A tryptophan, set in a loop amid nonpolar and acidic neighbors, was the landmark of the site we are going to look at. It belonged to a putative oxidoreductase from Corynebacterium, and the binder was a nanobody. None of these nanobodies was made or assayed, so every structure and binding effect here is a prediction.

The target, possibly a single domain of the protein, was: MKSKNCFRPFRNLFVRRILLAMTDPTPTSCQQAAFRDIFRGHPAGVALITATVDGEPAGITVSSVASLSLDPLSISFSLMKRTGSAERILRSRSQLVHFLSDAQSSIARSFAQSSADRFSESQGWQLAETGEPLLADARAVLRVHILDAARAGESTLIAAEVTDVLKAPDPAHPEDDIPALIFKDRRYFSSAQLKSD

The starting nanobody was: EVQLVESGGGLVQAGGSLRLSCAASGRTSFILAVGWFRQAPGKERTFVARIDGHSGSTYYADSVKGRFTISRDNAKNTVYLQMNSLKPEDTAIYYCAAKSLLKSPRKFAYWGQGTQVTVSS

The predicted pose of the binder on its target:
Amino acid sequence: MKSKNCFRPFRNLFVRRILLAMTDPTPTSCQQAAFRDIFRGHPAGVALITATVDGEPAGITVSSVASLSLDPLSISFSLMKRTGSAERILRSRSQLVHFLSDAQSSIARSFAQSSADRFSESQGWQLAETGEPLLADARAVLRVHILDAARAGESTLIAAEVTDVLKAPDPAHPEDDIPALIFKDRRYFSSAQLKSD
Amino acid sequence: EVQLVESGGGLVQAGGSLRLSCAASGRTSFILAVGWFRQAPGKERTFVARIDGHSGSTYYADSVKGRFTISRDNAKNTVYLQMNSLKPEDTAIYYCAAKSLLKSPRKFAYWGQGTQVTVSS
């Protein structure tokens, strides 16, 4: 059973912090639950970031990629850890950012958590000229290198410059645009399910 | 499905030189790195040198730094180990090995059969 007693009445403000610590988890535990609930419902595009360092490939599924600047051409993204695949990506000289299609939810799951089923032949991998694992059938693919990084707890917010566009939607044929993979409510959806105004 | 074939081993006097070759065939477009390992009689196989398939970065065991050079010729799908200033303790079977994206990519999953190098005093 959970108790969501996160309200703090005005009449008890001067003792509110002490009482919550004595009777319930800390106020930060209530705020963390609310924070998770907010982001669980927030729809996000899904990307797969890959790199190769010291002959070892790495990949991580993220839902945090955003456009940052046109000059320099740049994006931002977050990594939740600095170990394993994230450590390799952070020290790599270049990375590929794959904007995944709605047909790629299985590979997105494989790289969202620790899994033995990574870089298998059935997943359709190639190697780029610069050595990163490449999914040529993603919606779009950028090559980037990290400009700067900021730490927040165990997470790292990264700004990265785009050095190459390996695949992009064809503006002459927008009817051929590939639907995007979207993450919401712990589930994957197609952008084709969205209603436009 | 990478095949590796070593060549160039033989008998050489201390202070001499040899060049080993490792020819790769099969699905070579997925190779992430190629390395050389060696196994002396009665001992475990040990790392000698590695070259990364994309960056061309090279790495050497301390025991061979400055004496051995790893290089590659991408047009021939061949990696070389130039061994100079050879010592009797370099005597071993030398194995070529490769990492591939599609098969245990953090391990050297493919191995040649080895080529004998013998350095006489």
């Amino acid at each position: 059973m959970k108790s969501k007693n996160c309200f703090r009445p005005f009449r008890n403000l001067f003792v509110r912090r002490i009482l919550l610590a004595m009777t319930d988890p800390t106020p930060t535990s209530c705020q963390q639950a609310a924070f998770r609930d907010i982001f669980r419902g927030h729809p996000a595009g899904v990307a797969l970031i890959t790199a190769t360092v010291d002959g070892e490939p790495a990949g991580i599924t993220v839902s945090s990629v955003a456009s940052l600047s046109l000059d320099p051409l740049s994006i931002s993204f977050s990594l939740m850890k600095r170990t394993g695949s994230a450590e390799r990506i952070l020290r790599s000289r270049s990375q590929l950012v794959h904007f995944l299609s709605d047909a790629q939810s299985s590979i997105a799951r494989s790289f969202a958590q620790s899994s033995a089923d990574r870089f298998s032949e059935s997943q359709g991998w190639q190697l780029a000229e610069t050595g990163e694992p490449l999914l040529a059938d993603a919606r779009a693919v950028l090559r980037v290198h990290i400009l700067d990084a900021a730490r927040a707890g165990e997470s790292t917010l990264i700004a990265a410059e785009v050095t190459d566009v390996l695949k992009a939607p064809d503006p002459a044929h927008p009817e051929d645009d590939i639907p995007a993979l979207i993450f919401k409510d712990r589930r994957y959806f197609s952008s084709a399910q969205l209603k436009s105004d | 499905e990478v095949q590796l074939v070593e060549s160039g081993g033989g008998l050489v006097q201390a202070g001499g030189s040899l060049r080993l070759s490792c020819a790769a065939s099969g699905r070579t477009s997925f190779i992430l790195a190629v390395g050389w390992f060696r196994q002396a009689p009665g001992k475990e196989r040990t790392f000698v040198a590695r070259i990364d398939g994309h960056s061309g970065s090279t790495y050497y065991a301390d025991s061979v730094k400055g004496r051995f050079t790893i290089s590659r010729d991408n047009a021939k799908n061949t990696v070389y180990l130039q061994m100079n200033s050879l010592k009797p303790e370099d005597t071993a079977i030398y194995y070529c090995a490769a990492k591939s994206l599609l098969k245990s990519p953090r391990k050297f999953a493919y191995w040649g059969q080895g080529t004998q190098v013998t350095v006489s005093s």

Residues were numbered consecutively along each chain, without an antibody scheme. At the outset, the nanobody's Leu101 lay against the target's Trp125, Pro57, Phe119, Leu127 and Pro133, while its Arg27 and Lys99 formed salt bridges with the target's Glu121 and Glu56. A script chose the mutations, and each variant was compared with the incumbent, the best design up to that point.

## Positions 31 and 99

We began with Ile31Val and Lys99His, and predicted binding was much weaker. In CDR1, Ile31 had only grazed the target's Leu127, whereas Lys99 in CDR3 had paired with Glu56. The variant could not be placed reliably on the target. Histidine is shorter than lysine and mostly uncharged, so a lost salt bridge was plausible, though the mutations were not separated.

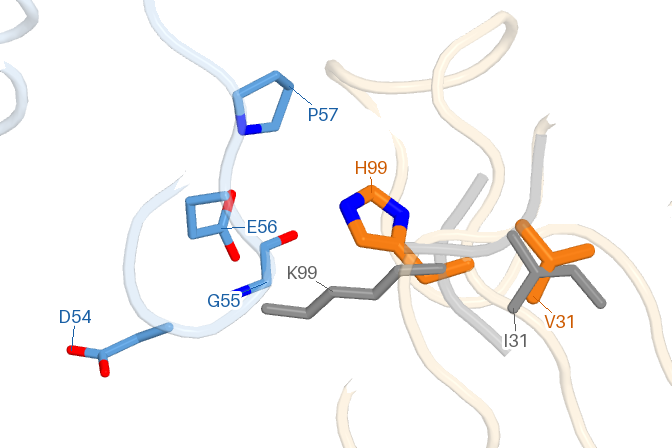
Lys99His and Ile31Val near target residues Asp54 to Pro57, with old side chains gray, new ones orange and the target's residues blue. These views use one predicted model apiece and draw its polar contacts as dashes; the discussion ignores those that don't recur across predictions.

## Positions 29 and 102

Ser29Arg with Leu102Ile underperformed in silico. Ser29 had brushed the target's Leu127, and Leu102 had rested against its Glu121; afterward, the binding geometry was uncertain. Either arginine's bulk or isoleucine's branching close to the backbone could have disturbed a loop.

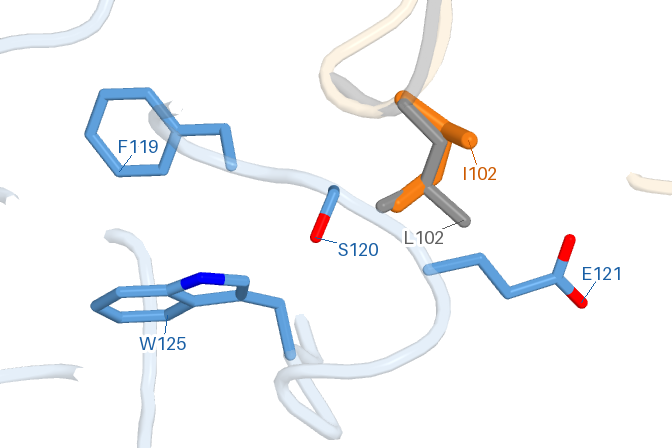
Leu102Ile beside the target's Phe119, Ser120, Glu121 and Trp125.

## Positions 27 and 32

With Arg27Lys and Leu32Ile, both in CDR1, predicted affinity fell sharply. Arg27 had paired with the target's Glu121, and Leu32 had nestled against Gly55, Pro57 and Leu127. No dependable complex emerged. Notice that both swaps kept the chemical class, which suggested that reach or shape mattered at one position at least.

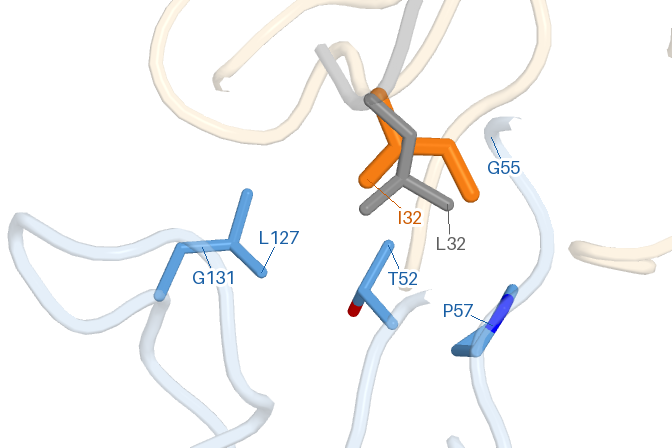
Leu32Ile among the target's Gly55, Pro57 and Leu127.

## Position 55

Ser55Glu, in CDR2, was predicted to be harmless, with no real gain. The serine had made no lasting contact, and the glutamate formed a salt bridge with the target's Arg93. Such a pair may barely repay the cost of shedding water. The incumbent stayed.

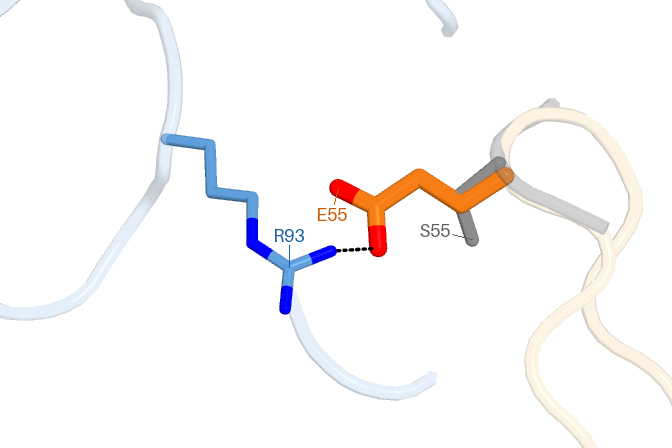
Ser55Glu with the target's Arg93.

## Position 101

Leu101Val was predicted to bind far worse. This CDR3 leucine had filled the hydrophobic patch of the target's Pro57, Phe119, Trp125, Leu127 and Pro133, and with valine no trustworthy pose was found. Valine is also nonpolar but one carbon shorter, so it probably could not reach as deeply.

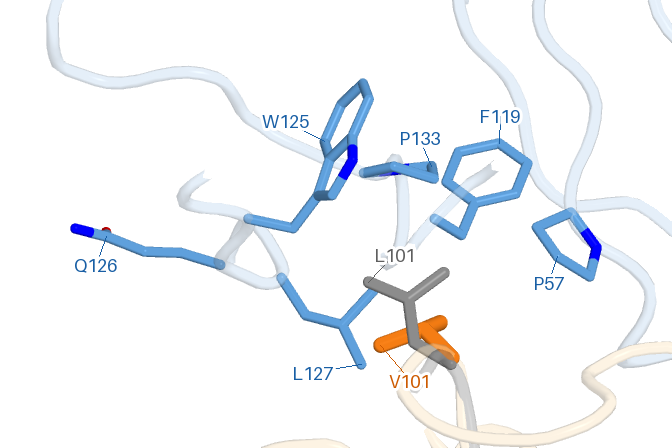
Leu101Val, overlaid on the earlier pose, among the target's Pro57, Phe119, Trp125, Leu127 and Pro133.

## Position 32

Leu32Asn was predicted to be very harmful. The leucine had covered the target's Gly55, Pro57 and Leu127, while the variant's placement was unresolved. Asparagine is roughly similar in outline but polar, so this surface appeared to favor a hydrocarbon side chain.

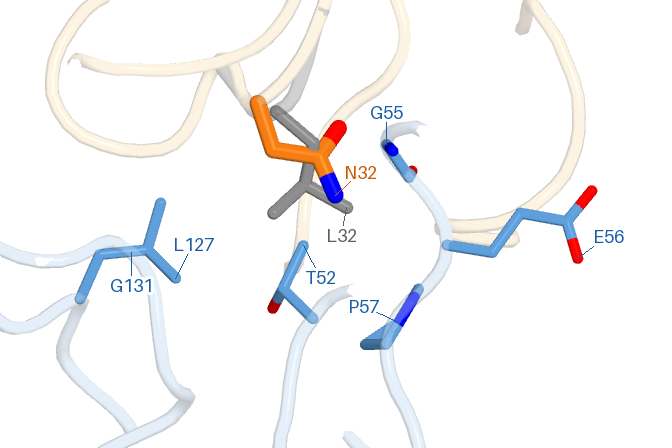
Leu32Asn, overlaid on the earlier pose, near the target's Gly55, Pro57 and Leu127.

## Position 59

After Tyr59Leu, predicted affinity was essentially unchanged. Removing the tyrosine cost a hydrogen bond to the target's Asp54, while the nanobody's His54 gained contact with Glu129. That bond was apparently dispensable, or else compensated. We were still on the starting design.

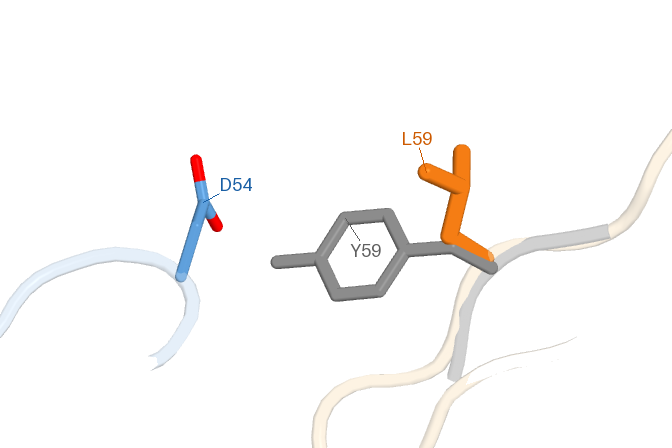
Tyr59Leu beside the target's Asp54.

## Positions 30, 52, 55 and 106

Phe30Leu, Asp52Ala, Ser55Glu and Arg106Ser together outperformed the incumbent in silico, and all were carried forward. Look at the charges: the nanobody's Asp52 had sat near the target's Asp54, and its Arg106 near the target's Arg88. Ala52 kept the contact without the repulsion, and Ser106 merely skimmed Glu56. Leu30 settled against Gln126, where phenylalanine had been loose, and Glu55 only grazed Arg93.

Elsewhere, the nanobody's Ser57 gained a hydrogen bond to Asp54, and Leu102 reached Ser120 and Trp125. Its Arg50 and His54 lost hydrogen bonds to the target backbone, and His54 left Gly131. Relief of like-charge repulsion was a reasonable explanation, but no single mutation could take the credit.

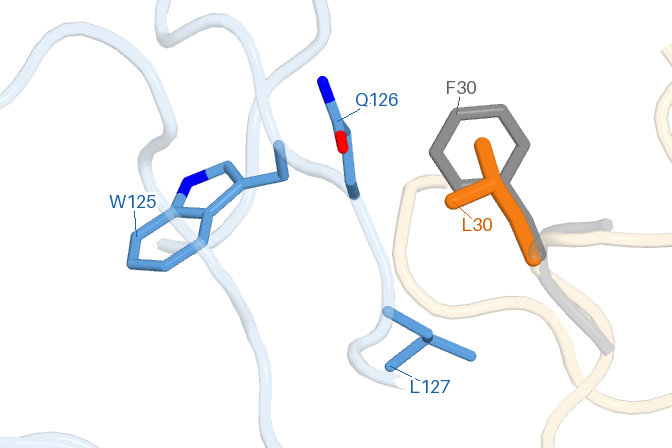
Phe30Leu next to the target's Trp125, Gln126 and Leu127.

## Positions 57 and 106

Ser57Arg plus Ser106Asp made predicted binding much weaker. Ser57 had hydrogen-bonded to the target's Asp54, and Ser106 had lain near Glu56. The variant had no well-defined pose. Arginine may have been too large for the serine's place, and aspartate may have repelled Glu56.

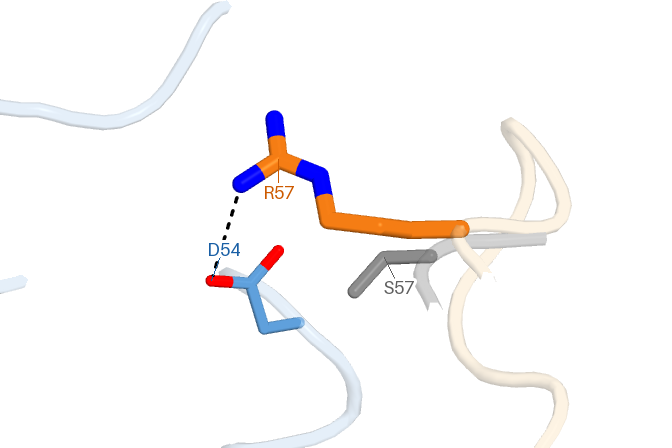
Ser57Arg beside the target's Asp54.

## Positions 29 and 57

Ser29Phe with Ser57Arg underperformed badly in silico, and the nanobody adopted a different pose. Phe29 lost serine's light touch on the target's Leu127. Arg57 gave up Asp54 for a salt bridge with the target's Asp102 and contact with Ile178. Both variants carrying Arg57 thus fared poorly, casting suspicion on it, although it never appeared alone.

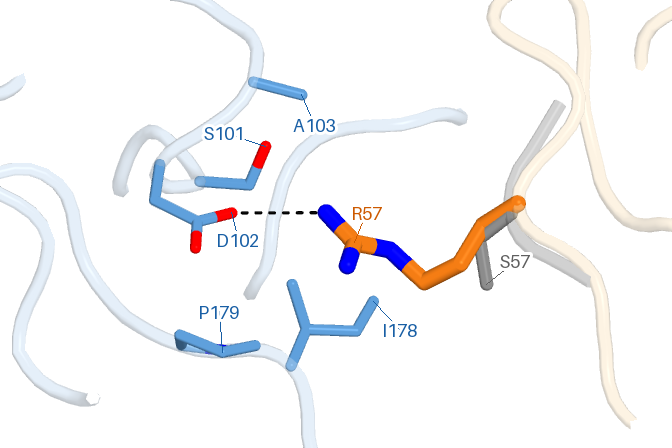
Ser57Arg, with the old binder overlaid on the new pose, near the target's Asp102 and Ile178.

## Positions 53 and 100

Gly53Glu and Ser100Tyr raised predicted affinity, and this variant became the incumbent. Gly53 had skimmed the target's Gly55, but neither new side chain held a contact. Instead, the nanobody's His54 regained Gly131, and its Glu55 met Thr52 and hydrogen-bonded to the backbone of Val53. The benefit may have come indirectly, through the seating of CDR2.

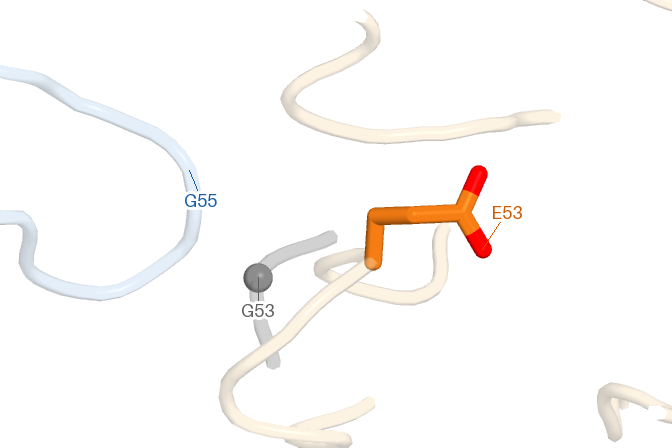
Gly53Glu near the target's Gly55.

## Positions 53 and 109

The pair Glu53Ile and Ala109Ser was predicted to be helpful, and both were kept. Neither nanobody position engaged the target consistently, before or after, so the contacts did not explain the result.

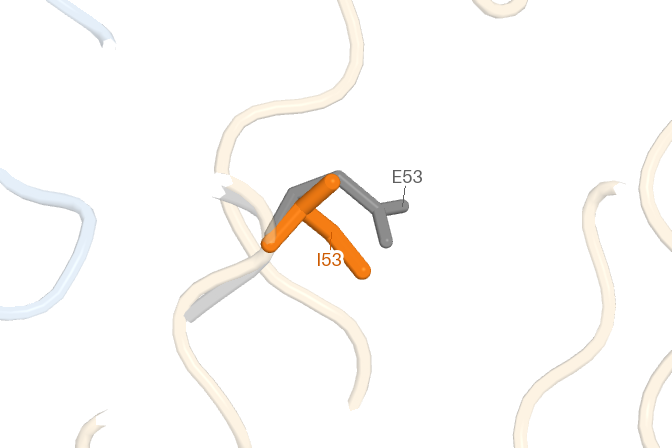
Glu53Ile, with no target residue near enough to be drawn.

## Positions 29, 30, 99 and 105

A variant combining Ser29Pro, Leu30Ile, Lys99Arg and Pro105Ile was predicted to bind far worse. The original residues had touched the target's Leu127 (lightly), Gln126, Glu56 and Pro57, respectively, and no reliable arrangement replaced theirs. Arginine preserved the charge at 99, but adding one proline and removing another could have reshaped both CDR1 and CDR3. The cause remained open.

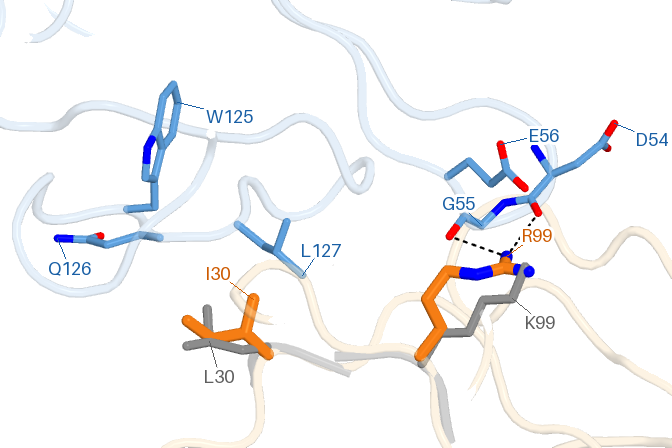
Lys99Arg and Leu30Ile, with the target's Asp54 to Glu56 and Trp125 to Leu127.

## Position 106

With Ser106Tyr alone, predicted binding was stronger, giving us a new incumbent. Serine had scarcely reached the target's Glu56. Tyrosine lay against Glu56, Pro57 and Arg88 and hydrogen-bonded to the backbone of Pro57. A broad, uncharged ring with a polar tip seemed well suited to a spot flanked by both charges.

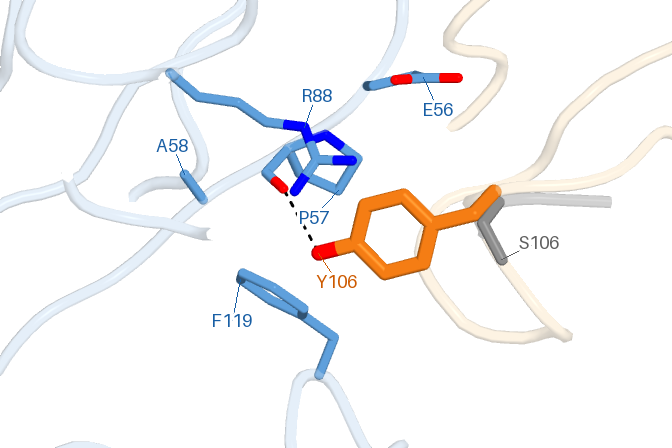
Ser106Tyr against the target's Glu56, Pro57 and Arg88.

## Positions 27, 31, 102 and 106

Predicted affinity fell steeply with Arg27Lys, Ile31Glu, Leu102Tyr and Tyr106Leu. These disturbed the salt bridge to the target's Glu121, a light touch on Leu127, the fit of Leu102 against Phe119, Ser120, Glu121 and Trp125, and the tyrosine's new contacts. The complex could not be modelled with confidence, and with so much altered we could not apportion the loss.

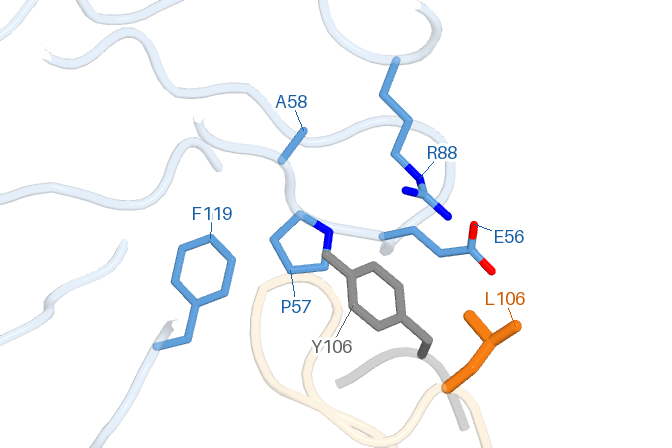
Tyr106Leu, overlaid on the earlier pose, near the target's Glu56, Pro57 and Arg88.

## Positions 30, 31, 33 and 106

Leu30Arg, Ile31Val, Ala33Phe and Tyr106Phe were together predicted to be very harmful. Leu30 had leaned on the target's Gln126, while Ile31 and Ala33 had just reached Leu127 and Gly55. No convincing pose remained. Phenylalanine at 106 lacked tyrosine's hydroxyl, but crowding in CDR1 was also plausible, so this did not establish the hydroxyl's worth.

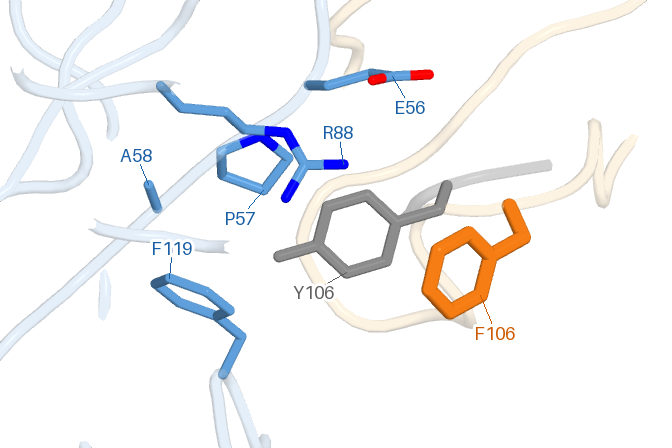
Tyr106Phe, overlaid on the earlier pose, near the target's Glu56, Pro57 and Arg88.

## Positions 32 and 102

Leu32His with Leu102Trp underperformed by a wide margin in silico. His32 kept the target's Pro57 and hydrogen-bonded to the backbone of Gly55, but lost Leu127. Trp102 kept Ser120 and Glu121 and bonded to the backbone of Trp125, but lost Phe119. The nanobody's Arg27 also lost its salt bridge, and Leu101 left Pro133. The new hydrogen bonds apparently could not make up for the disrupted fit.

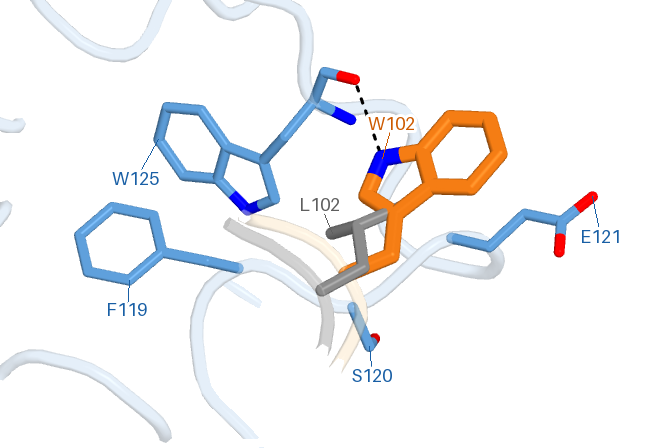
Leu102Trp beside the target's Phe119, Ser120, Glu121 and Trp125.

## Positions 55 and 106

Glu55Ser with Tyr106Ser was predicted to bind worse. Position 55 traded the target's Thr52 and Val53 for a faint contact with Arg93, and position 106 retained only a glancing one with Glu56. This agreed with tyrosine's earlier gain on its own, while leaving the share of Glu55 uncertain.

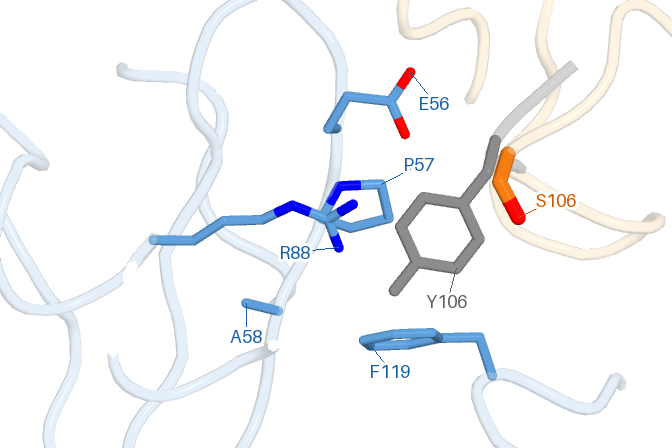
Tyr106Ser near the target's Glu56, Pro57 and Arg88.

## What the target favored

The best design overall was the variant that introduced Tyr106. It carried Phe30Leu, Asp52Ala, Gly53Ile, Ser55Glu, Ser100Tyr, Arg106Tyr and Ala109Ser, had a confidently modelled interface, and was predicted to bind far better than the start.

Its sequence was: EVQLVESGGGLVQAGGSLRLSCAASGRTSLILAVGWFRQAPGKERTFVARIAIHEGSTYYADSVKGRFTISRDNAKNTVYLQMNSLKPEDTAIYYCAAKYLLKSPYKFSYWGQGTQVTVSS

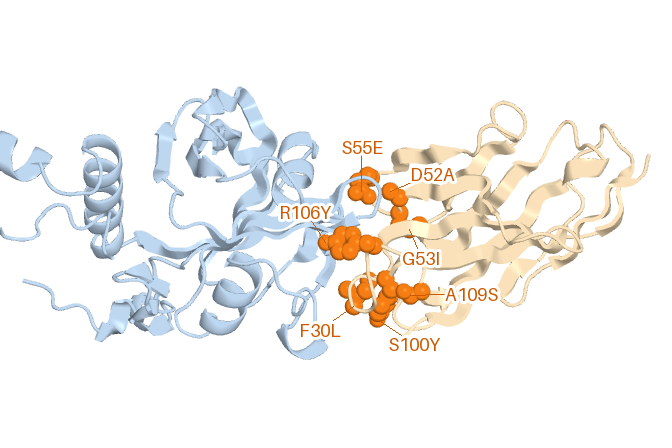
The final complex, with the target pale blue, the binder pale orange and side chains that differ from the start as orange spheres.

So what should you take away? The predictions favored leucine at nanobody position 101, in the patch around the target's Trp125; leucine at 32, over Pro57 and Leu127; and tyrosine at 106, between Glu56 and Arg88. Single mutations supported each of these choices.

With less certainty, because the evidence came from combinations, they favored keeping the nanobody's Leu102 against Phe119 and Trp125, Leu30 against Gln126, Pro105 against Pro57, and Arg27 and Lys99 opposite Glu121 and Glu56. In CDR2, they favored small, uncharged residues at 52 and 57 beside the target's Asp54, with His54 and Glu55 making contacts nearby.

They argued against shortening Leu101 or making Leu32 polar and, more tentatively, against bulk at 57 or 102 and like charges facing the target's Asp54, Glu56 or Arg88. Above all, they gave no support to trading a close nonpolar fit for an extra hydrogen bond.